Designing a minibinder against a CBS domain protein

The binder covered a patch of strands and loops, edged by short stretches of helix, on a CBS domain-containing protein from Gammaproteobacteria. The patch mixed exposed phenylalanines and prolines with polar and charged side chains. All structures and binding outcomes here were predictions, with no measurements behind them.

Target sequence: MKPQKIPTLAGTLTPFPFQVDCETSISEARDIMNKHDIRHLIVMENRDIAGIITDRDLHHHAALYGGKPDDSLTVKDIYNTNIVVADIHDPLDKVLESMAERHIGSVVVLNKGELAGIFTTTDACKHFAKFIQENETKQPPDMLA

Starting binder, 86 residues: MTFEEKLKKAKEEGEPYLIEYDGKTFEVTDFASDNKYLRIEGKSIDGEYNLPAKFEIEKDGEDEFLKFVQAFITDEDGNVVVEDKR

The two are predicted to dock like this:
């Protein structure tokens, strides 16, 4: 019987997500998301990871201004600075528990202090689907009759 | 021609770029770039390993050069088997 190994973020994260500077305009951030069909951008201030901006953040901002976003605003005006950070080697079960407990949809993933990826609820769903497929029950139904 | 354009052309011609890393050969299966970075995903020719990698794009006149930033190899179970960064 092989011992079970808890998966790490490395096998389930989205690697090397797109990043924008905090002075990037909201319009440009939206264009990047649309061009690459992505919903998250890592926000950088100089060399530091400053936060995450999502398509939901952009839509919420647009809704506050009647659907006409102020193009003079930058990502710095609206991004989420309260980010959760994990290491690429962190056990997946602990990361999932933290996401659920804190009600967050994404986690910034570092490797030796540098941005390595982002882990999202979509990534969690993909992993769980794969986990279910690979761990089909071995108990035959006739044991229950 | 940018590296992204070269990768796209190679994929369209059925001759994807190959990367040698840690004694393994990977086919570049996916890629995306912006003004600063080229991101690629590779799959080993035996199908057992994945290689996400990130490169910084440097320009010298009209030529582009890639500077390695970070890569790691995962197996099919998602375990890190090799990791490297600049």
């Amino acid at each position: 019987m092989k011992p079970q190994k808890i998966p790490t973020l490395a096998g389930t994260l989205t690697p090397f997500p797109f990043q924008v500077d905090c002075e990037t305009s909201i319009s440009e951030a939206r264009d990047i998301m649309n061009k690459h069909d992505i919903r998250h951008l890592i926000v950088m201030e100089n060399r530091d990871i400053a936060g995450i901006i999502t398509d939901r953040d952009l839509h919420h901002h647009a809704a506050l201004y009647g659907g006409k976003p102020d193009d003079s605003l930058t990502v710095k005006d609206i991004y989420n600075t309260n980010i959760v950070v994990a290491d690429i080697h962190d056990p997946l079960d602990k990361v999932l528990e933290s996401m659920a407990e804190r009600h967050i949809g994404s986690v910034v993933v570092l490797n030796k202090g540098e941005l390595a990826g982002i882990f999202t609820t979509t990534d969690a769903c993909k992993h769980f689907a794969k986990f279910i497929q690979e761990n089909e029950t071995k108990q035959p139904p006739d044991m229950l009759a | 021609m940018t590296f992204e354009e070269k990768l796209k052309k190679a994929k369209e011609e059925g001759e994807p770029y190959l990367i040698e890393y840690d004694g393994k050969t990977f086919e570049v299966t996916d890629f995306a770039s912006d003004n600063k970075y080229l991101r690629i995903e590779g799959k080993s020719i035996d199908g057992e390993y994945n290689l996400p990698a990130k490169f910084e794009i440097e320009k010298d006149g009209e030529d582009e050069f890639l500077k390695f930033v970070q890569a790691f190899i995962t197996d099919e179970d998602g375990n890190v088997v090799v990791e490297d960064k600049r």

The starting binder faced the target mainly with its strands, surrounding the target's P15, F16 and F18 and reaching across to its H89, N111 and E114. It served as the first reference, meaning the best design so far. Mutations were always made in the binder, and each design was built from the reference and compared with it.

The first design, A32N + R39T, was predicted to be very harmful. Binder A32 had rested on the target's F18, while R39 lay against F16 and F18 and hydrogen-bonded to the backbone of F16 and P17. Threonine was probably too short to replace arginine, but no reliable binding arrangement emerged, and the two effects could not be separated.

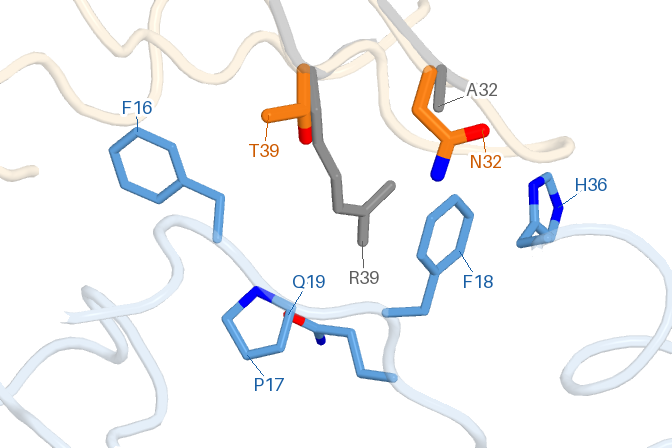
R39T and A32N on the earlier pose near target F16, P17 and F18, with old side chains gray, new ones orange and target residues blue. Throughout, dashed lines are the polar contacts of just the one model drawn; the text follows the consensus of the predictions, so the two can differ.

D34R + K54E was also predicted to be very harmful. Binder D34 had touched the target's F18, and K54 had lain against F16 while hydrogen-bonding to Q19. Both charges were reversed, and the binder could no longer be placed with confidence.

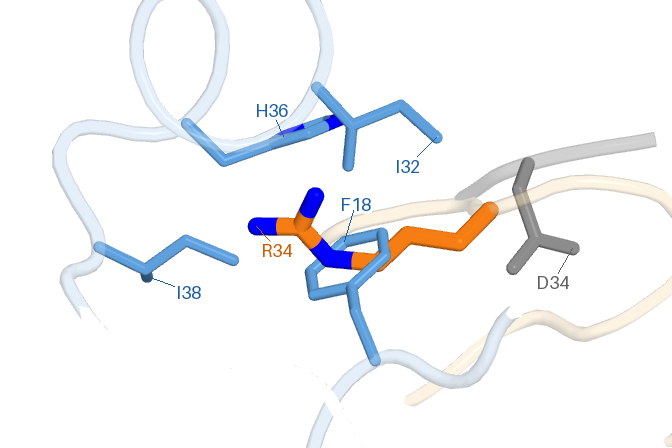
D34R on the earlier pose beside target F18, I32, H36 and I38.

For K85W, the predicted effect was harmful. The lysine had formed a salt bridge with the target's E114. Tryptophan lay against the target's N111, K112 and E114 instead, and binder D34, R39 and Q70 each lost a contact. Added bulk apparently did not make up for the charge pair.

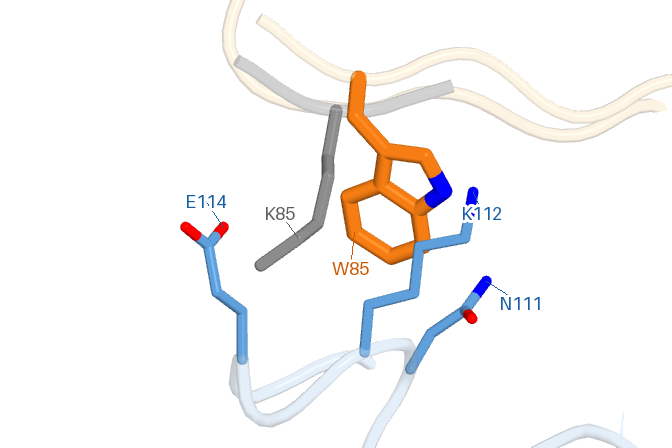
K85W with target N111, K112 and E114.

K54Q + V80T came out harmful in the prediction. Glutamine kept the contact with the target's F16 but lost the hydrogen bond to Q19, while residue 80 only grazed T8 and A10 either way. Binder R39 and P52 also lost contacts, suggesting a looser fit around the target's F16 loop.

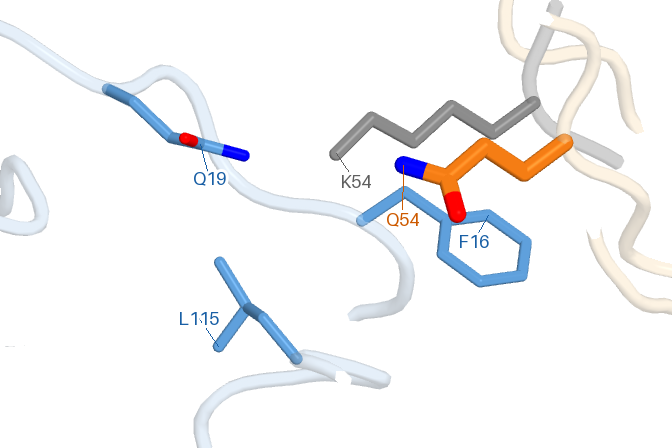
K54Q with target F16, Q19 and L115.

D34N was predicted to be harmful. Asparagine touched the target's F18 just as aspartate had, but binder R39 shifted a backbone hydrogen bond from the target's P17 to P15, and K54 and Q70 each lost a hydrogen bond. The negative charge may have helped position the binder's nearby basic side chains.

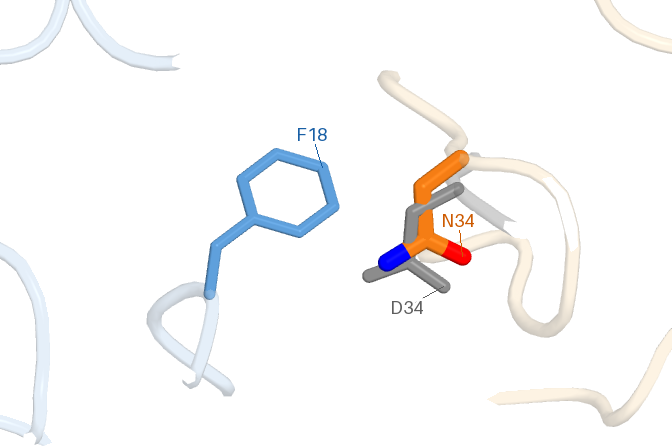
D34N beside target F18.

The prediction for E41A + E83F was very harmful. Binder E41 had leaned on the target's P15, and E83 had hydrogen-bonded to H89 and N111. Alanine has little reach and phenylalanine cannot make those bonds, so either might explain the absence of a dependable complex.

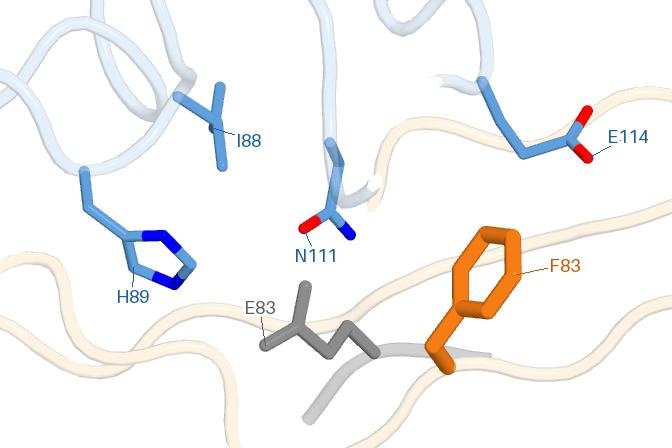
E83F with target I88, H89, N111 and E114.

A32D + E41D was predicted to be harmful. Binder D32 stayed on the target's F18 and gained a hydrogen bond to H36, but D41, one carbon shorter than glutamate, lost hold of P15. A new hydrogen bond thus did not guarantee a better design, perhaps because the proline contact mattered more.

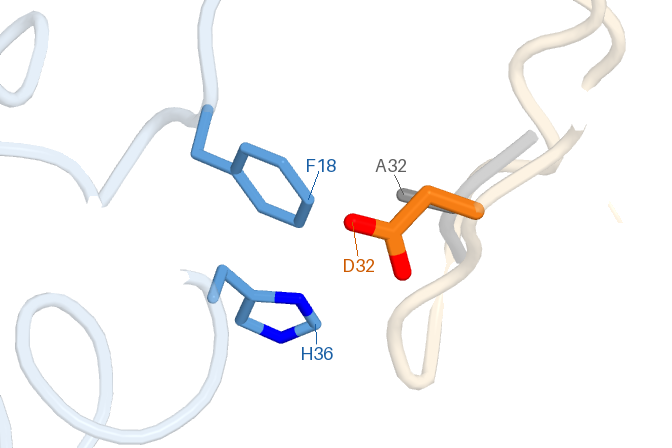
A32D with target F18 and H36.

A71L + E76Q was predicted to be harmless, leaving the design about level with the reference, which was retained. Binder residue 71 only brushed the target's F16 before and after. Residue 76 lost its backbone hydrogen bond to the target's K130, which therefore seemed dispensable.

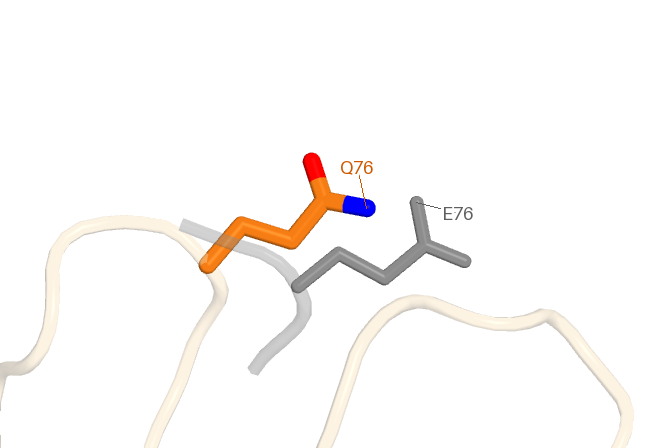
E76Q, with no target residue close enough to be drawn.

With K54E + E83G, the prediction was very harmful, and no convincing complex formed. The pair replaced the lysine that reached the target's F16 and Q19 and removed the side chain bonded to H89 and N111, plausibly weakening two separate parts of the interface.

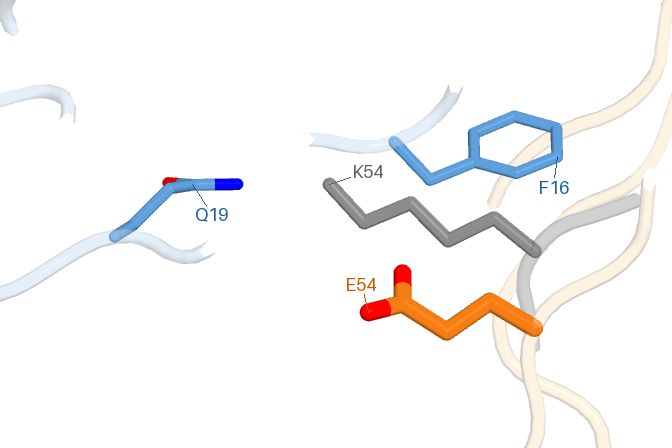
K54E with target F16 and Q19.

A71I + F72L was likewise predicted to be very harmful. Binder A71 had hardly met the target, whereas F72 had packed against its F16 and I88. The binder's placement became uncertain. Since position 71 had accepted leucine, loss of the aromatic ring was the likelier cause, although isoleucine was never tested alone.

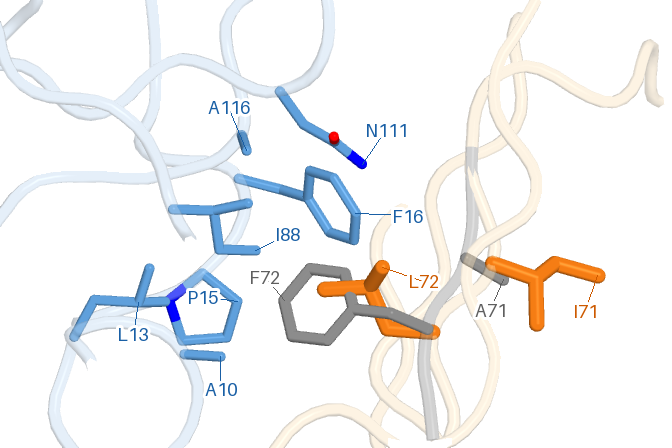
F72L and A71I on the earlier pose near target P15, F16 and I88.

K59Y + E76D was predicted to be harmful, and its binding arrangement was unreliable. Binder K59 had no persistent contact with the target, and E76 had offered only the seemingly dispensable backbone bond to K130. The contacts did not explain this result.

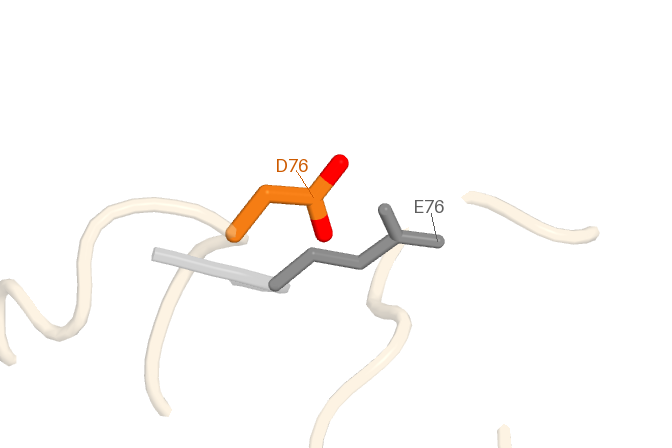
E76D on the earlier pose, with no target residue near enough to show.

S33A + Q70M was predicted to be helpful and became the new reference. Binder residue 33 still only skimmed the target's F18 and H36. Q70 had packed on the target's F16 and A116 and hydrogen-bonded to N111 and the backbone of L115. Methionine gave up those bonds and nestled against F16, N111, E114 and A116. A flexible, nonpolar side chain plausibly suited this partly hydrophobic spot, though S33A may have contributed too.

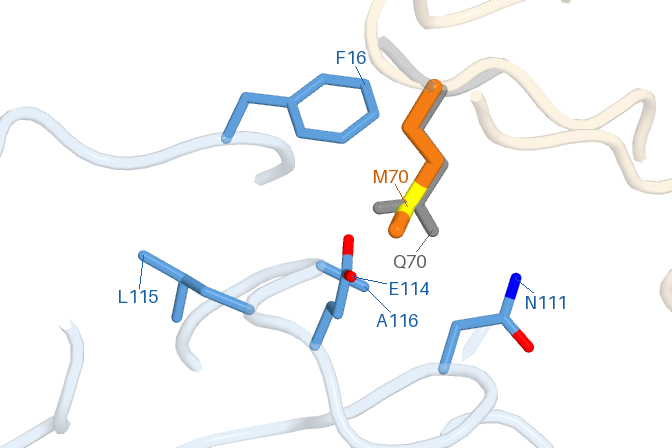
Q70M among target F16, N111, E114, L115 and A116.

On this new background, E83G alone was predicted to be harmful. Glycine lost the hydrogen bonds to the target's H89 and N111. The binder's neighboring D84 picked up a hydrogen bond to N111 and a salt bridge with K112, but these apparently could not compensate. Glycine may also have loosened the strand.

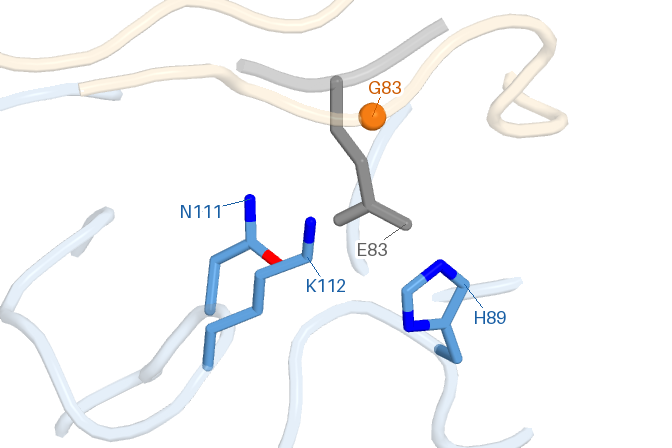
E83G with target H89, N111 and K112.

R39I also gave a harmful prediction. Isoleucine still touched the target's F16, but lost F18 and the hydrogen bond to the F16 backbone. Even beside two aromatic rings, a purely hydrophobic residue was a poor substitute, probably because arginine supplied both length and a hydrogen-bonding tip.

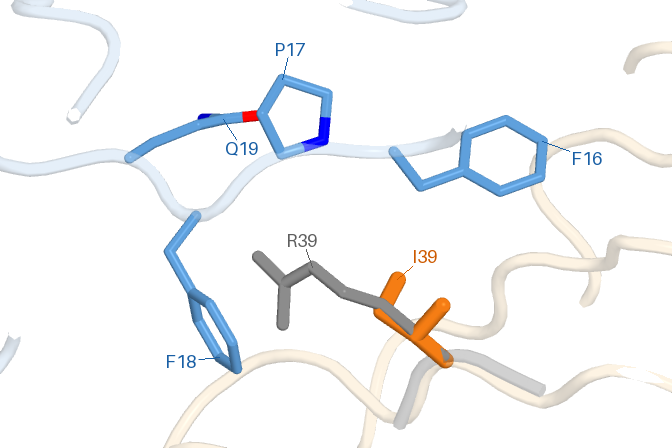
R39I with target F16, P17, F18 and Q19.

A32V + R39K was predicted to be very harmful, leaving no trustworthy pose. Lysine kept the positive charge but lacked the flat guanidinium group, which can both lie against rings and donate hydrogen bonds. Valine might also have crowded the target's F18, so the cause remained shared or uncertain.

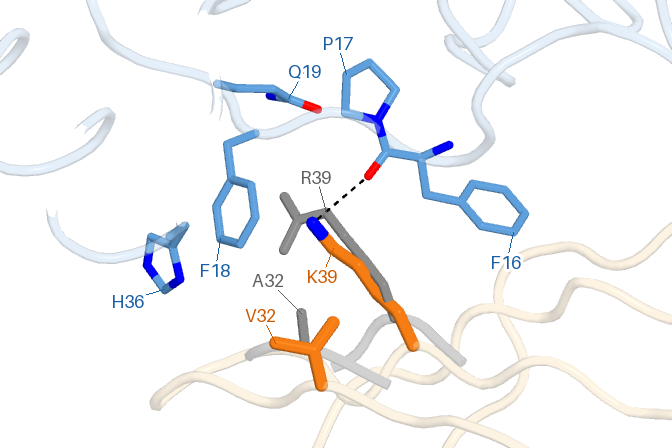
R39K and A32V near target F16, P17 and F18.

The predicted effect of K54V + V80G was harmful. Binder V54 kept the target's F16 but lost Q19. In the current reference, V80 packed against the target's I88 and H89, whereas glycine merely grazed T8, A10 and G11. The whole binder shifted: its Y37, F72 and D77 found new contacts, but P52 left the target's P15 and F16, and M70 left N111. Both shortened side chains may have helped hold the earlier position.

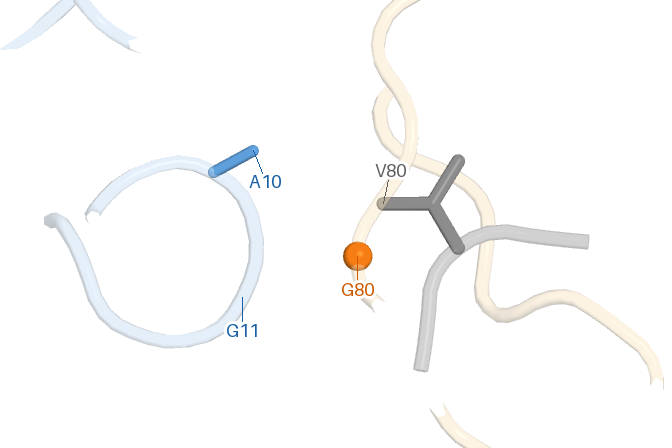
V80G near target A10 and G11, with the old binder laid onto the new pose.

A33L + E83R was predicted to be very harmful, and the binder had no credible placement. Leucine added bulk where alanine had barely reached the target's F18 and H36. Arginine replaced the hydrogen-bond partner of the target's H89 and N111 and put a positive charge near K112, where repulsion was possible.

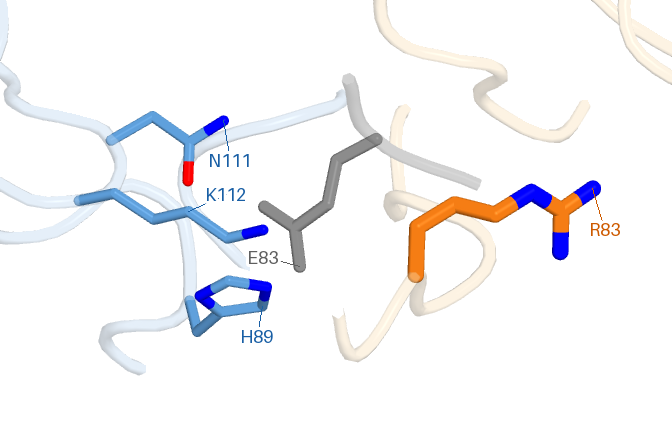
E83R on the earlier pose with target H89, N111 and K112.

T74V was predicted to be helpful and was carried forward in the reference. Both residues packed on the target's A10. Valine has nearly the shape of threonine, with a methyl in place of the hydroxyl, so the gain probably came from matching a nonpolar partner with a fully nonpolar side chain.

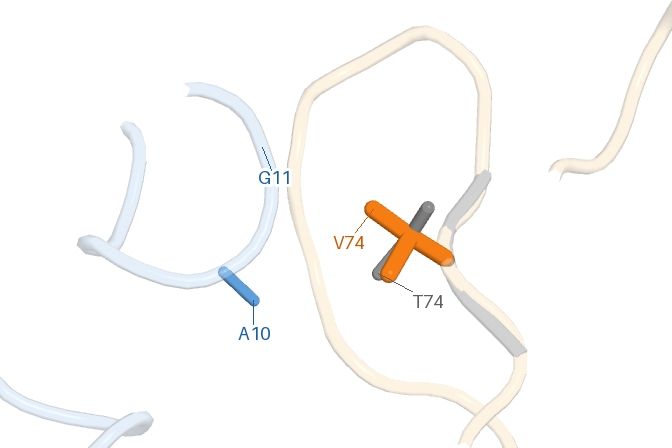
T74V beside target A10 and G11.

E83N + D84E was predicted to be helpful as well, and was kept. Binder N83 retained the hydrogen bond to the target's N111 and the contact with K112, but not the bond to H89. Residue 84 had no lasting target contact in either form, while binder M70 lost its contact with E114 and G78 its backbone bond to G11. These contacts did not explain the gain, and neither mutation could be credited alone, but a negative charge at position 83 was evidently not essential.

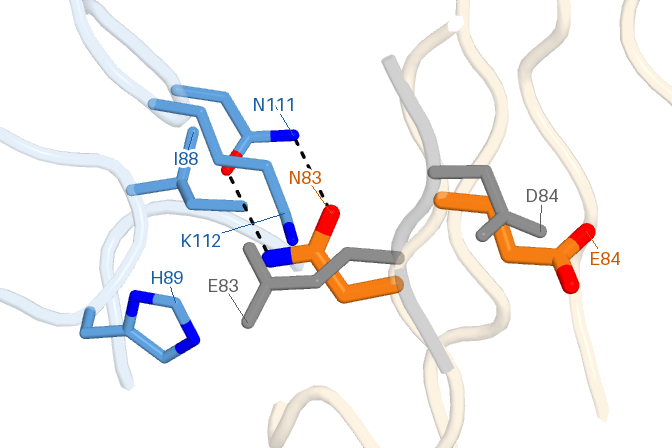
E83N and D84E with target I88, H89, N111 and K112.

This design was the best overall, carrying S33A + Q70M + T74V + E83N + D84E. It was predicted to be far better than the start, with a confidently modelled interface.

Final binder: MTFEEKLKKAKEEGEPYLIEYDGKTFEVTDFAADNKYLRIEGKSIDGEYNLPAKFEIEKDGEDEFLKFVMAFIVDEDGNVVVNEKR

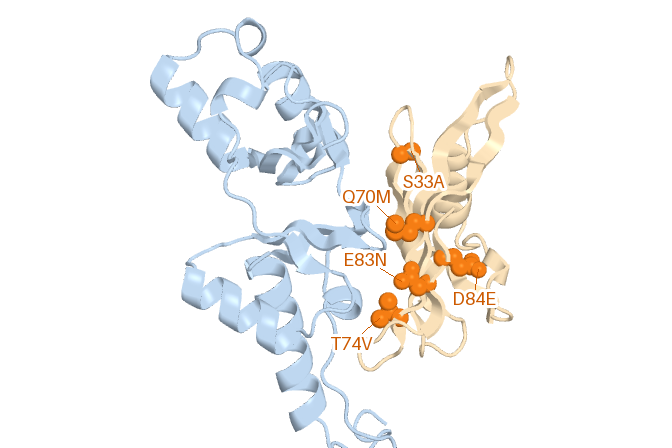
The final complex, with the target pale blue, the binder pale orange and side chains that differ from the start as orange spheres.

The predictions favored a binder that enclosed the target's P15, F16 and F18. Arginine at binder position 39 spanned both rings and bonded to the backbone, with aspartate preferred over asparagine at 34. A small A32, P52 and the long side chains of E41 and K54 completed this surface, although mutations at 32, 41 and 54 were only tested in pairs and P52 was never varied. Beside it, the best design used nonpolar residues: M70 against the target's F16 and A116, V74 against A10, and F72 and V80 against I88.

At the polar edge, the predictions favored a side chain at binder position 83 that hydrogen-bonded to the target's N111, and a lysine at 85 paired with E114. They argued against replacing R39, shortening residue 41 or 54, reversing charges at the interface, removing the F72 ring, or putting glycine or bulky residues on the polar edge.